Side-chain changes in a minibinder designed against a bacterial chorismate mutase

The target was a bacterial chorismate mutase, with the sequence: MKIEDLRIEIDAIDDELLRLLNRRAQLAIEVGTLKLAAGLPLYDPDREQRILTRLCHTNTGPLDHQAITKLFERIIQEARRIESHAAEVAGATVIREV

The starting binder had the sequence: SKPSKEEIFEEFKKIYEKVVNTVEENLEKRGGTEKDKEFVEKLRKKTEELAKNIIEKNYGKSLEEQLELFKEDLRYLIFKRVFLYLASQ

Backbone model:
């Protein structure tokens, strides 16, 4: 088995990861849109903790608890950054008060 | 006493123009690119279409009821379109 063969597999996995992350981001945008339209806060730390807890419980390795937490905290953080920026540009306060 | 479709549309226009102008102003603060201007004009057209569709679907209901339906859909439209636009940058 050659290093090149393993890198080809990793590249294919990375392509799938990117597709799944973008699908997740699309769903997060839909949820964020519904929250903003309903006047609900975007930040939901209880939900974020439930995500991390579930993933750590279902994880079979070799990534450990710390690695899973760091990766998904960053994924969640990036989604939240985009949502906050969009709320600012949209003028969420003005929209709710019309 | 009952407002015409045209009178209802003018009330809706006051609202969506205020909202779209706010988006335009906030994008201008961040540079106001040619893509931003194009997005704002498409957004303006979509909010106008929404207003017309709400009126056509709900004519006969009170102005207050039609305004609430329009405001709800407008908020969703604006947030979703702005989200998608910023994510594409």
């Amino acid at each position: 088995m050659k290093i090149e063969d393993l890198r080809i597999e990793i590249d294919a996995i990375d392509d799938e990861l990117l597709r799944l992350l973008n699908r997740r981001a699309q769903l997060a945008i839909e949820v964020g849109t519904l929250k903003l339209a309903a006047g609900l806060p975007l930040y939901d730390p209880d939900r974020e903790q439930r995500i991390l807890t579930r993933l750590c419980h279902t994880n079979t390795g070799p990534l450990d608890h710390q690695a899973i937490t760091k990766l998904f905290e960053r994924i969640i953080q990036e989604a939240r950054r985009i949502e906050s920026h969009a709320a600012e540009v949209a003028g969420a306060t003005v929209i709710r008060e019309v | 006493s009952k407002p015409s479709k045209e009178e209802i549309f003018e009330e809706f226009k006051k609202i969506y123009e205020k909202v779209v102008n706010t988006v335009e102003e906030n994008l201008e603060k961040r540079g106001g690119t040619e893509k931003d201007k194009e997005f704002v004009e498409k957004l303006r057209k979509k909010t106008e279409e929404l207003a017309k569709n709400i009126i056509e679907k709900n004519y006969g209901k009170s102005l207050e009821e039609q305004l609430e339906l329009f405001k709800e859909d407008l908020r969703y439209l604006i947030f979703k379109r702005v989200f998608l636009y910023l994510a594409s940058q």

All structures and outcomes described here were computed, and none was measured by experiment.

1. The first variant combined N26K and F79I and ranked worse than the starting binder, which remained the working design. On the binder's first helix, N26 had hydrogen-bonded to the backbone of target E88 and V89. On its third helix, F79 had filled a nonpolar patch formed by target L36, A37, A90, A92 and I95. The variant could not be placed reliably, and the loss could not be assigned to either change.

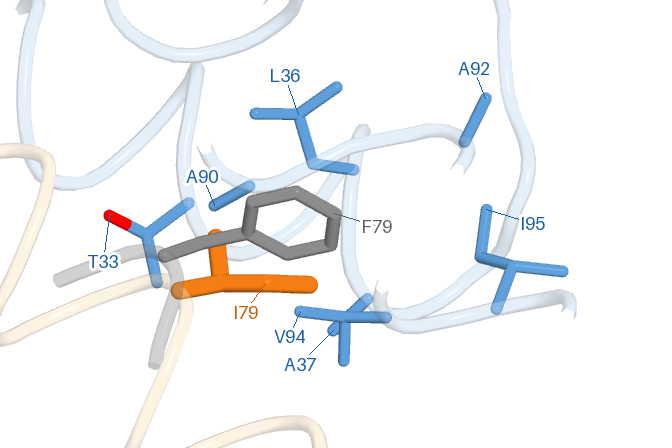
F79I beside target L36, A37, A90 and I95, with the old side chain in gray, the new one in orange and target residues in blue. Each close-up shows one of several predicted models, with close polar atoms joined by dashes; only those that persist from model to model count as bonds in the text.

2. Making I78V and K80M together, both in the third helix, was predicted to impair binding. I78 had rested against target I95, and K80 had formed a salt bridge with target E30. Valine has less reach than isoleucine and methionine carries no charge, so either contact may have suffered, but no dependable structure emerged to show this.

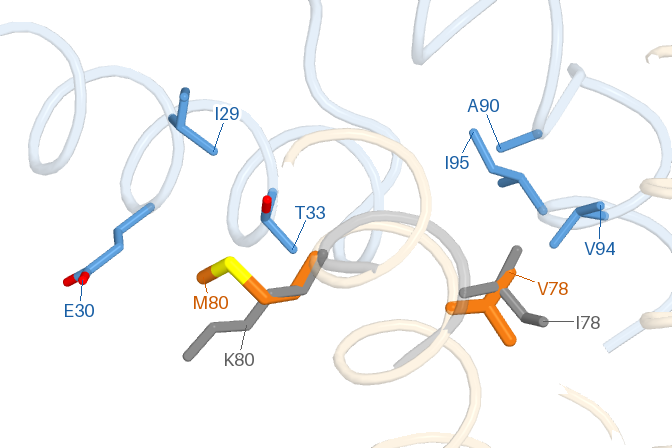
K80M and I78V with target E30, T33 and I95.

3. F83H left the ranking essentially unchanged and was not kept. The phenylalanine, in the third helix, had touched target I29, G32, T33, L36, E83 and A86, whereas the smaller, more polar histidine reached only I29 and A86. The broad footprint of the phenyl ring therefore seemed dispensable.

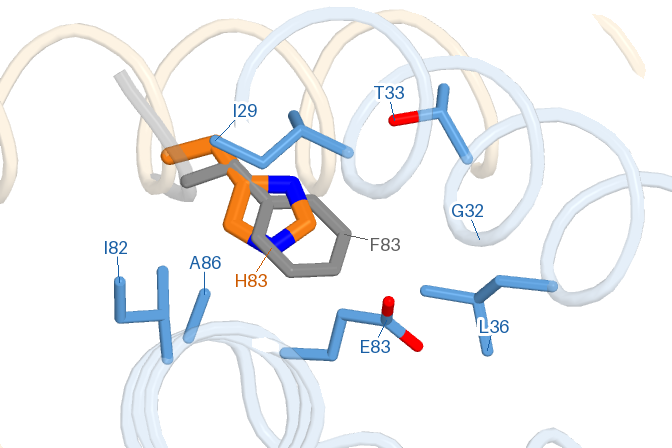
F83H among target I29, T33, L36 and A86.

4. A predicted loss followed from pairing Y76K with F79M. Y76, also in the third helix, had hydrogen-bonded to target E30 while lying against T33 and L34. The variant exchanged this ring and that of F79 for flexible chains, which may have fitted the surface less snugly. Its position on the target was uncertain, and the two effects could not be separated.

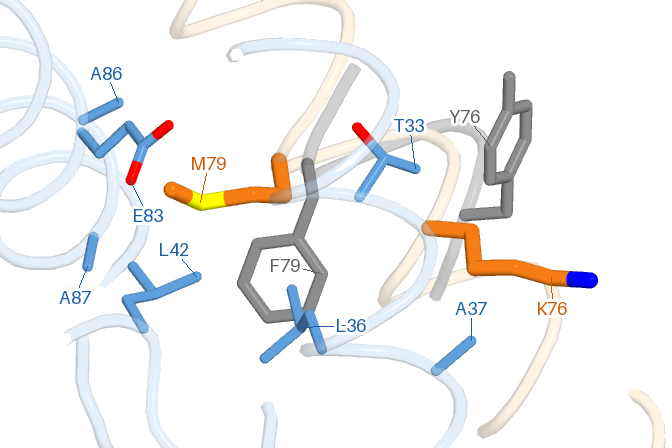
F79M and Y76K near target T33, L36 and A37.

5. The variant carrying N26Y and F79L ranked far worse. Tyrosine put a bulky ring where the small amide of N26 had met the target backbone, and leucine offered a smaller side chain to the patch around target L36 and I95. Without a trustworthy model of the complex, neither could be singled out as the cause.

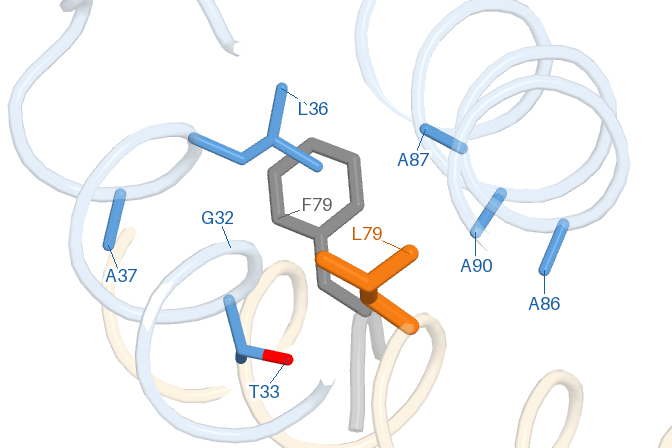
F79L facing target L36, A37 and A90.

6. N26K on its own was predicted to impair binding. The lysine still touched target V89 but lost the hydrogen bonds to the backbone of E88 and V89, and binder F83 lost contact with target G32. Asparagine's short amide appeared better suited to the backbone at the end of this target helix. This change may thus have been enough to account for the loss in variant 1.

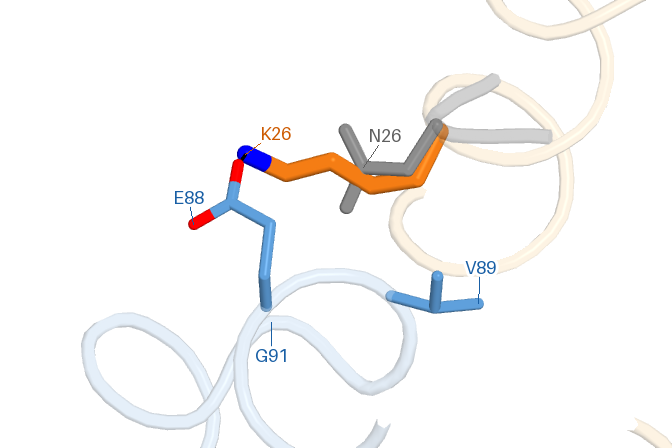
N26K next to target E88 and V89.

7. Together, Y76E and V82R produced a large predicted loss. Glutamate placed a negative charge where tyrosine had bonded to the acidic target E30. Arginine brought a long, charged chain to the third-helix site where V82 had nestled among target A86, V89 and A90. Repulsion and crowding were both plausible, although the binding arrangement was too uncertain to confirm either.

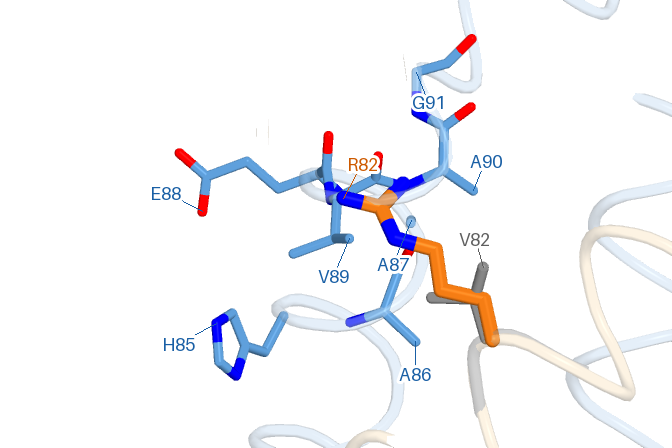
V82R, with the variant overlaid on the earlier design's pose, near target A86, V89 and A90.

8. Y76F, which removed only a hydroxyl group, ranked worse. The ring still lay against target T33 and L34, but the hydrogen bond to E30 was gone. So were the salt bridge from binder K80 to E30 and the contact of binder F83 with target L36. The hydroxyl probably helped to organize the polar contacts around E30.

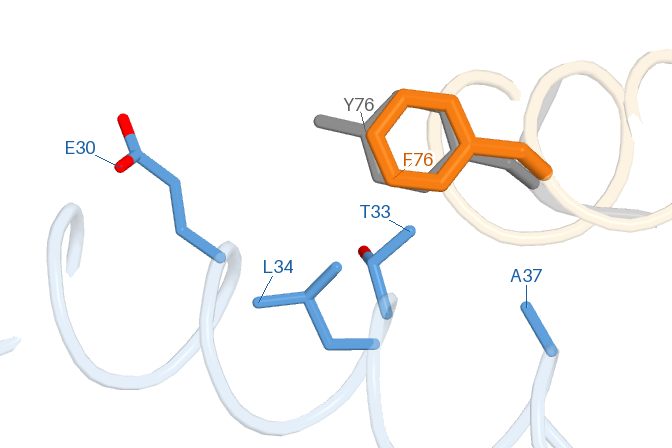
Y76F with target E30, T33 and L34.

9. K80W was predicted to impair binding severely, and the starting binder remained the working design. A large neutral ring replaced the lysine that had paired with target E30, and no convincing complex was obtained. Loss of the charge was a likely reason, perhaps compounded by the added bulk.

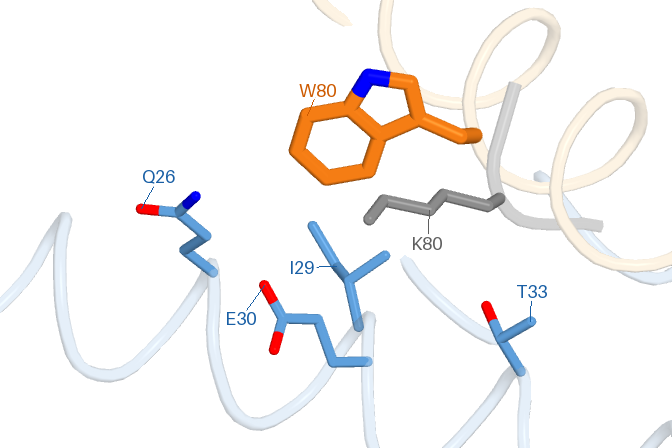
K80W near target I29, E30 and T33.

10. The combination of V19L and R75K ranked better and became the working design. In the first helix, V19 had touched only target I95, whereas the longer leucine spanned V94, I95 and V98. In the third helix, R75 had lain against target A37 and I95; the lysine met I95 and V98 and hydrogen-bonded to the V98 backbone. Binder I15 and I78 lost their respective contacts with V98 and I95. A fuller grip on the target's nonpolar C-terminal segment may have outweighed these losses, though neither change was tested alone.

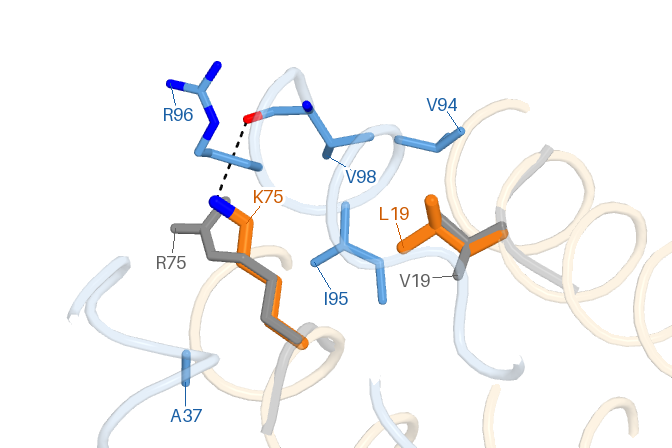
R75K and V19L around target V94, I95 and V98.

11. Introduced into this new working design, F83H made no appreciable difference to the ranking and was set aside. Histidine retained target I29, T33 and A86 and added a hydrogen bond to T33, but gave up G32, L36, I82 and E83. Binder R30 also gained a salt bridge with target E88. The new polar contacts may have roughly offset the reduced packing.

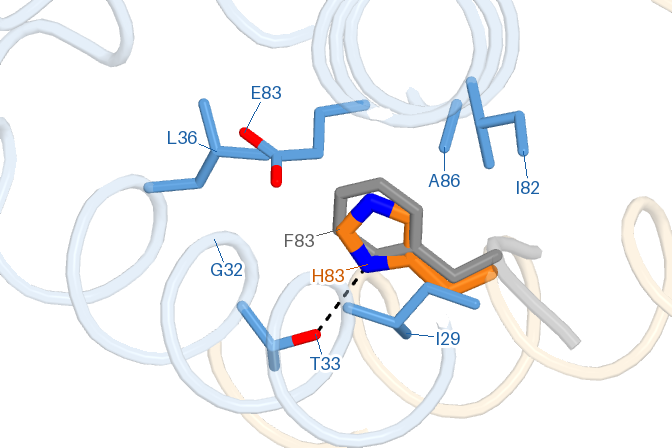
F83H with target I29, T33, I82 and A86.

12. Changing V23E and R30I in the binder's first helix gave a far worse ranking. V23 had sat against target A90, a nonpolar spot poorly suited to a carboxylate, and R30 had made a hydrogen bond to target H85 that an isoleucine side chain cannot form. Either could have mattered, and the variant had no well-defined placement.

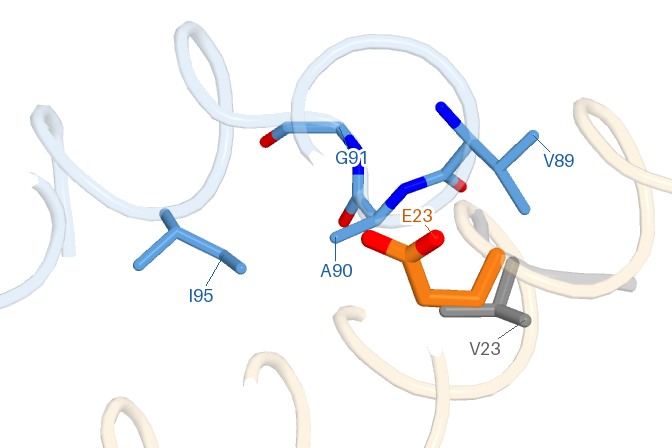
V23E, shown with the variant superimposed on the earlier design's pose, beside target V89 and A90.

13. L19A brought a large predicted loss. A single methyl group replaced the leucine that had bridged target V94, I95 and V98, and the complex could no longer be modelled with confidence. Position 19 appeared to need enough nonpolar bulk to reach this segment.

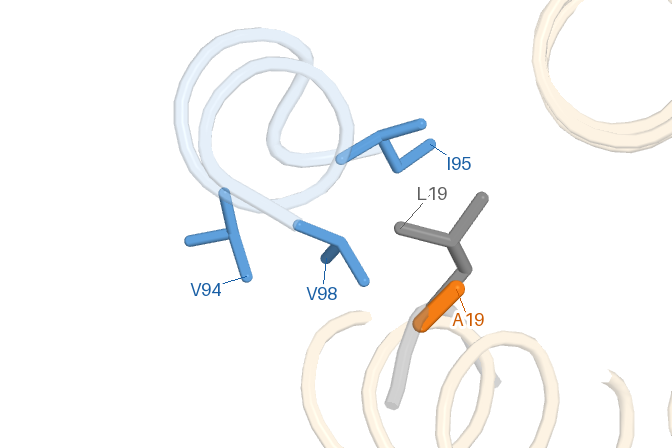
L19A opposite target V94, I95 and V98.

14. With V82T the ranking stayed about level, and valine was retained. Threonine, similar in shape but bearing a hydroxyl, kept contact with target V89 and A90 and lost A86, while binder F83 drew away from target I82. The site seemed to tolerate some polarity in a compact side chain.

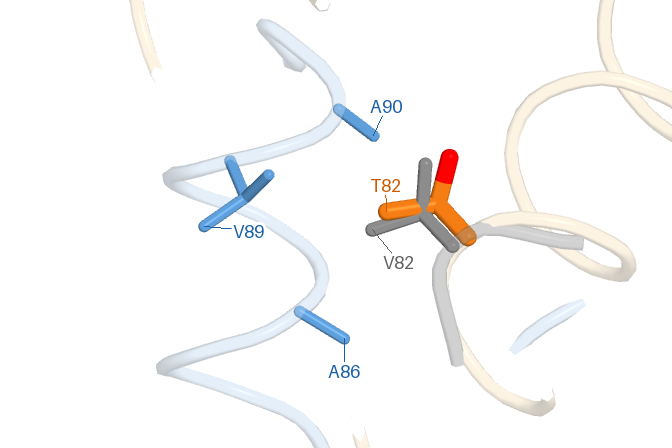
V82T with target A86, V89 and A90.

15. K80G combined with V82I was predicted to impair binding greatly. Isoleucine preserved the contacts of V82 with target A86, V89 and A90, but glycine abolished the salt bridge to target E30 and only grazed T33. Binder Y76 also lost its hydrogen bond to E30, and V23 its contact with target A90. Glycine, which also tends to destabilize helices, was the likelier cause given variant 9, but a contribution from isoleucine could not be excluded.

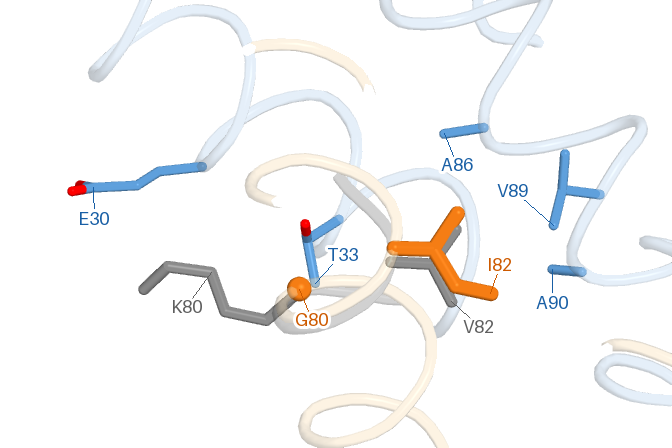
V82I and K80G with target E30, T33, A86 and V89.

16. K18L together with F79I gave a predicted gain, and both were carried into the working design. Leucine in the first helix kept the lysine's contact with target V94, now with an entirely nonpolar side chain. I79 retained target L36, A37 and I95, gave up A90 and A92, and gained T33. Binder K75 added a hydrogen bond to the backbone of target I95. The credit could not be divided, but position 79 evidently did not require a ring in this setting.

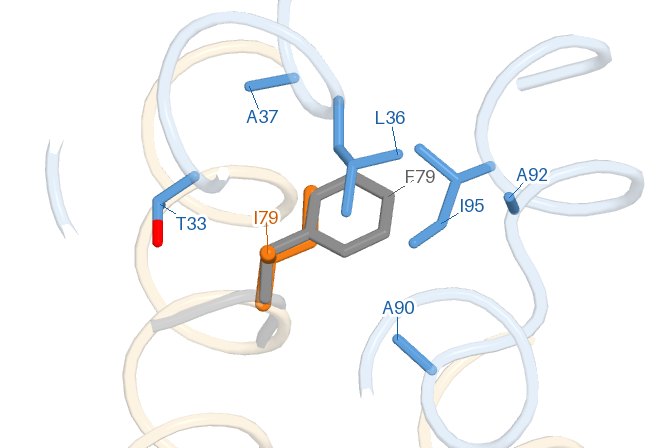
F79I among target T33, L36, A37 and I95.

17. L19Q ranked far worse than the working design. Glutamine made no stable contact where leucine had covered target V94, I95 and V98. Binder L18 and V23 also came away from target V94 and A90, and K75 lost its bond to the I95 backbone. New contacts from binder K75, Y76 and K80 to target A37 or T33 did not compensate. Taken with L19A, this suggested that the site needed nonpolar character as well as size.

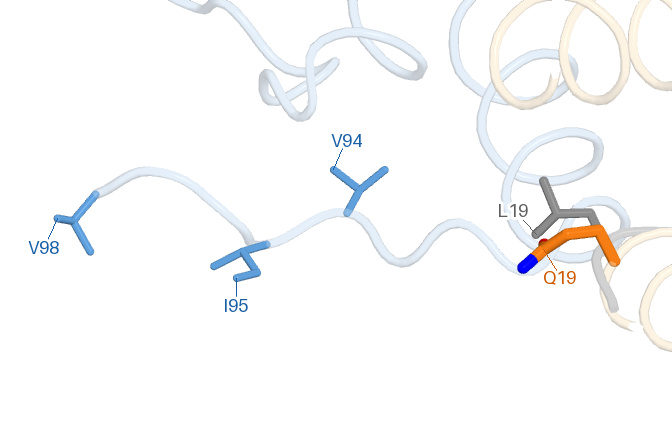
L19Q beside target V94, I95 and V98.

18. The effect of V23L was predicted to be negligible, and it was not adopted. The leucine touched target V89 in place of A90, and binder R30 also came into contact with V89. One nonpolar contact seemed simply to have been traded for another.

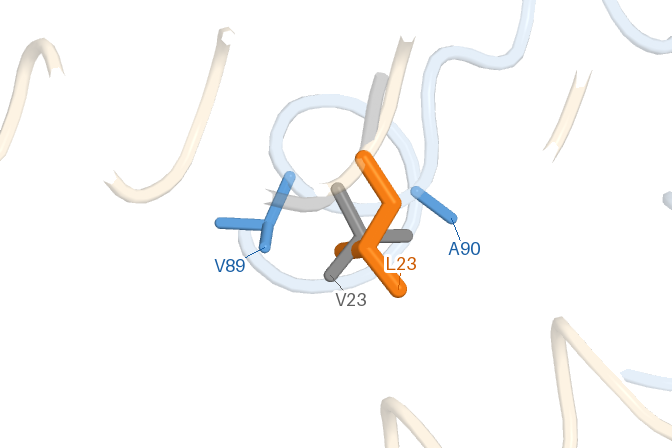
V23L next to target V89 and A90.

19. F83H, now made alongside L18 and I79, was predicted to improve binding and entered the working design. Histidine kept target I29, I82 and A86, lost G32, T33 and E83, and formed no hydrogen bond to the target. These contacts did not explain the gain. Since the same change had twice been neutral, its benefit probably depended on the surrounding residues, possibly the nearby I79.

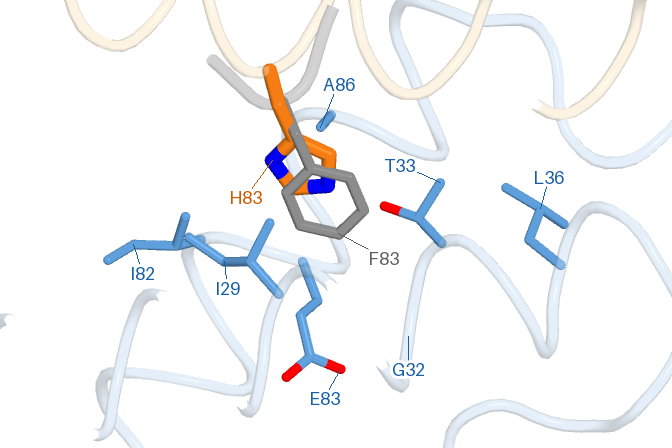
F83H near target I29, I82 and A86.

The best design carried K18L, V19L, R75K, F79I and F83H. It ranked far better than the starting binder, and its interface was predicted with confidence. Its sequence was: SKPSKEEIFEEFKKIYELLVNTVEENLEKRGGTEKDKEFVEKLRKKTEELAKNIIEKNYGKSLEEQLELFKEDLKYLIIKRVHLYLASQ

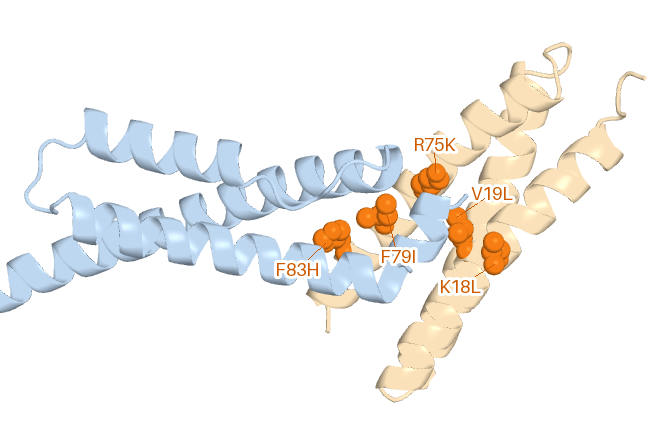
The final complex, with the target in pale blue, the binder in pale orange and the side chains that differ from the start as orange spheres.

Overall, the predictions favored a nonpolar interface secured by a few specific polar contacts. Target V94, I95 and V98 were best served by leucine at binder position 19, accompanied by L18 and by K75, which bonded to their segment's backbone. Isoleucine at binder position 79 covered target L36 and A37. Compact side chains at binder position 82 and valine or leucine at 23 suited the surface around target V89 and A90, and histidine at 83 was at least as good as phenylalanine against target I29 and A86.

Among the polar contacts, the predictions favored keeping binder Y76 and K80 on target E30, and N26 on the backbone of target E88 and V89. They disfavored removing these interactions or putting a tiny or polar residue at position 19. Charges at binder positions 23 and 82 also looked unfavorable, although both were tested only alongside other changes.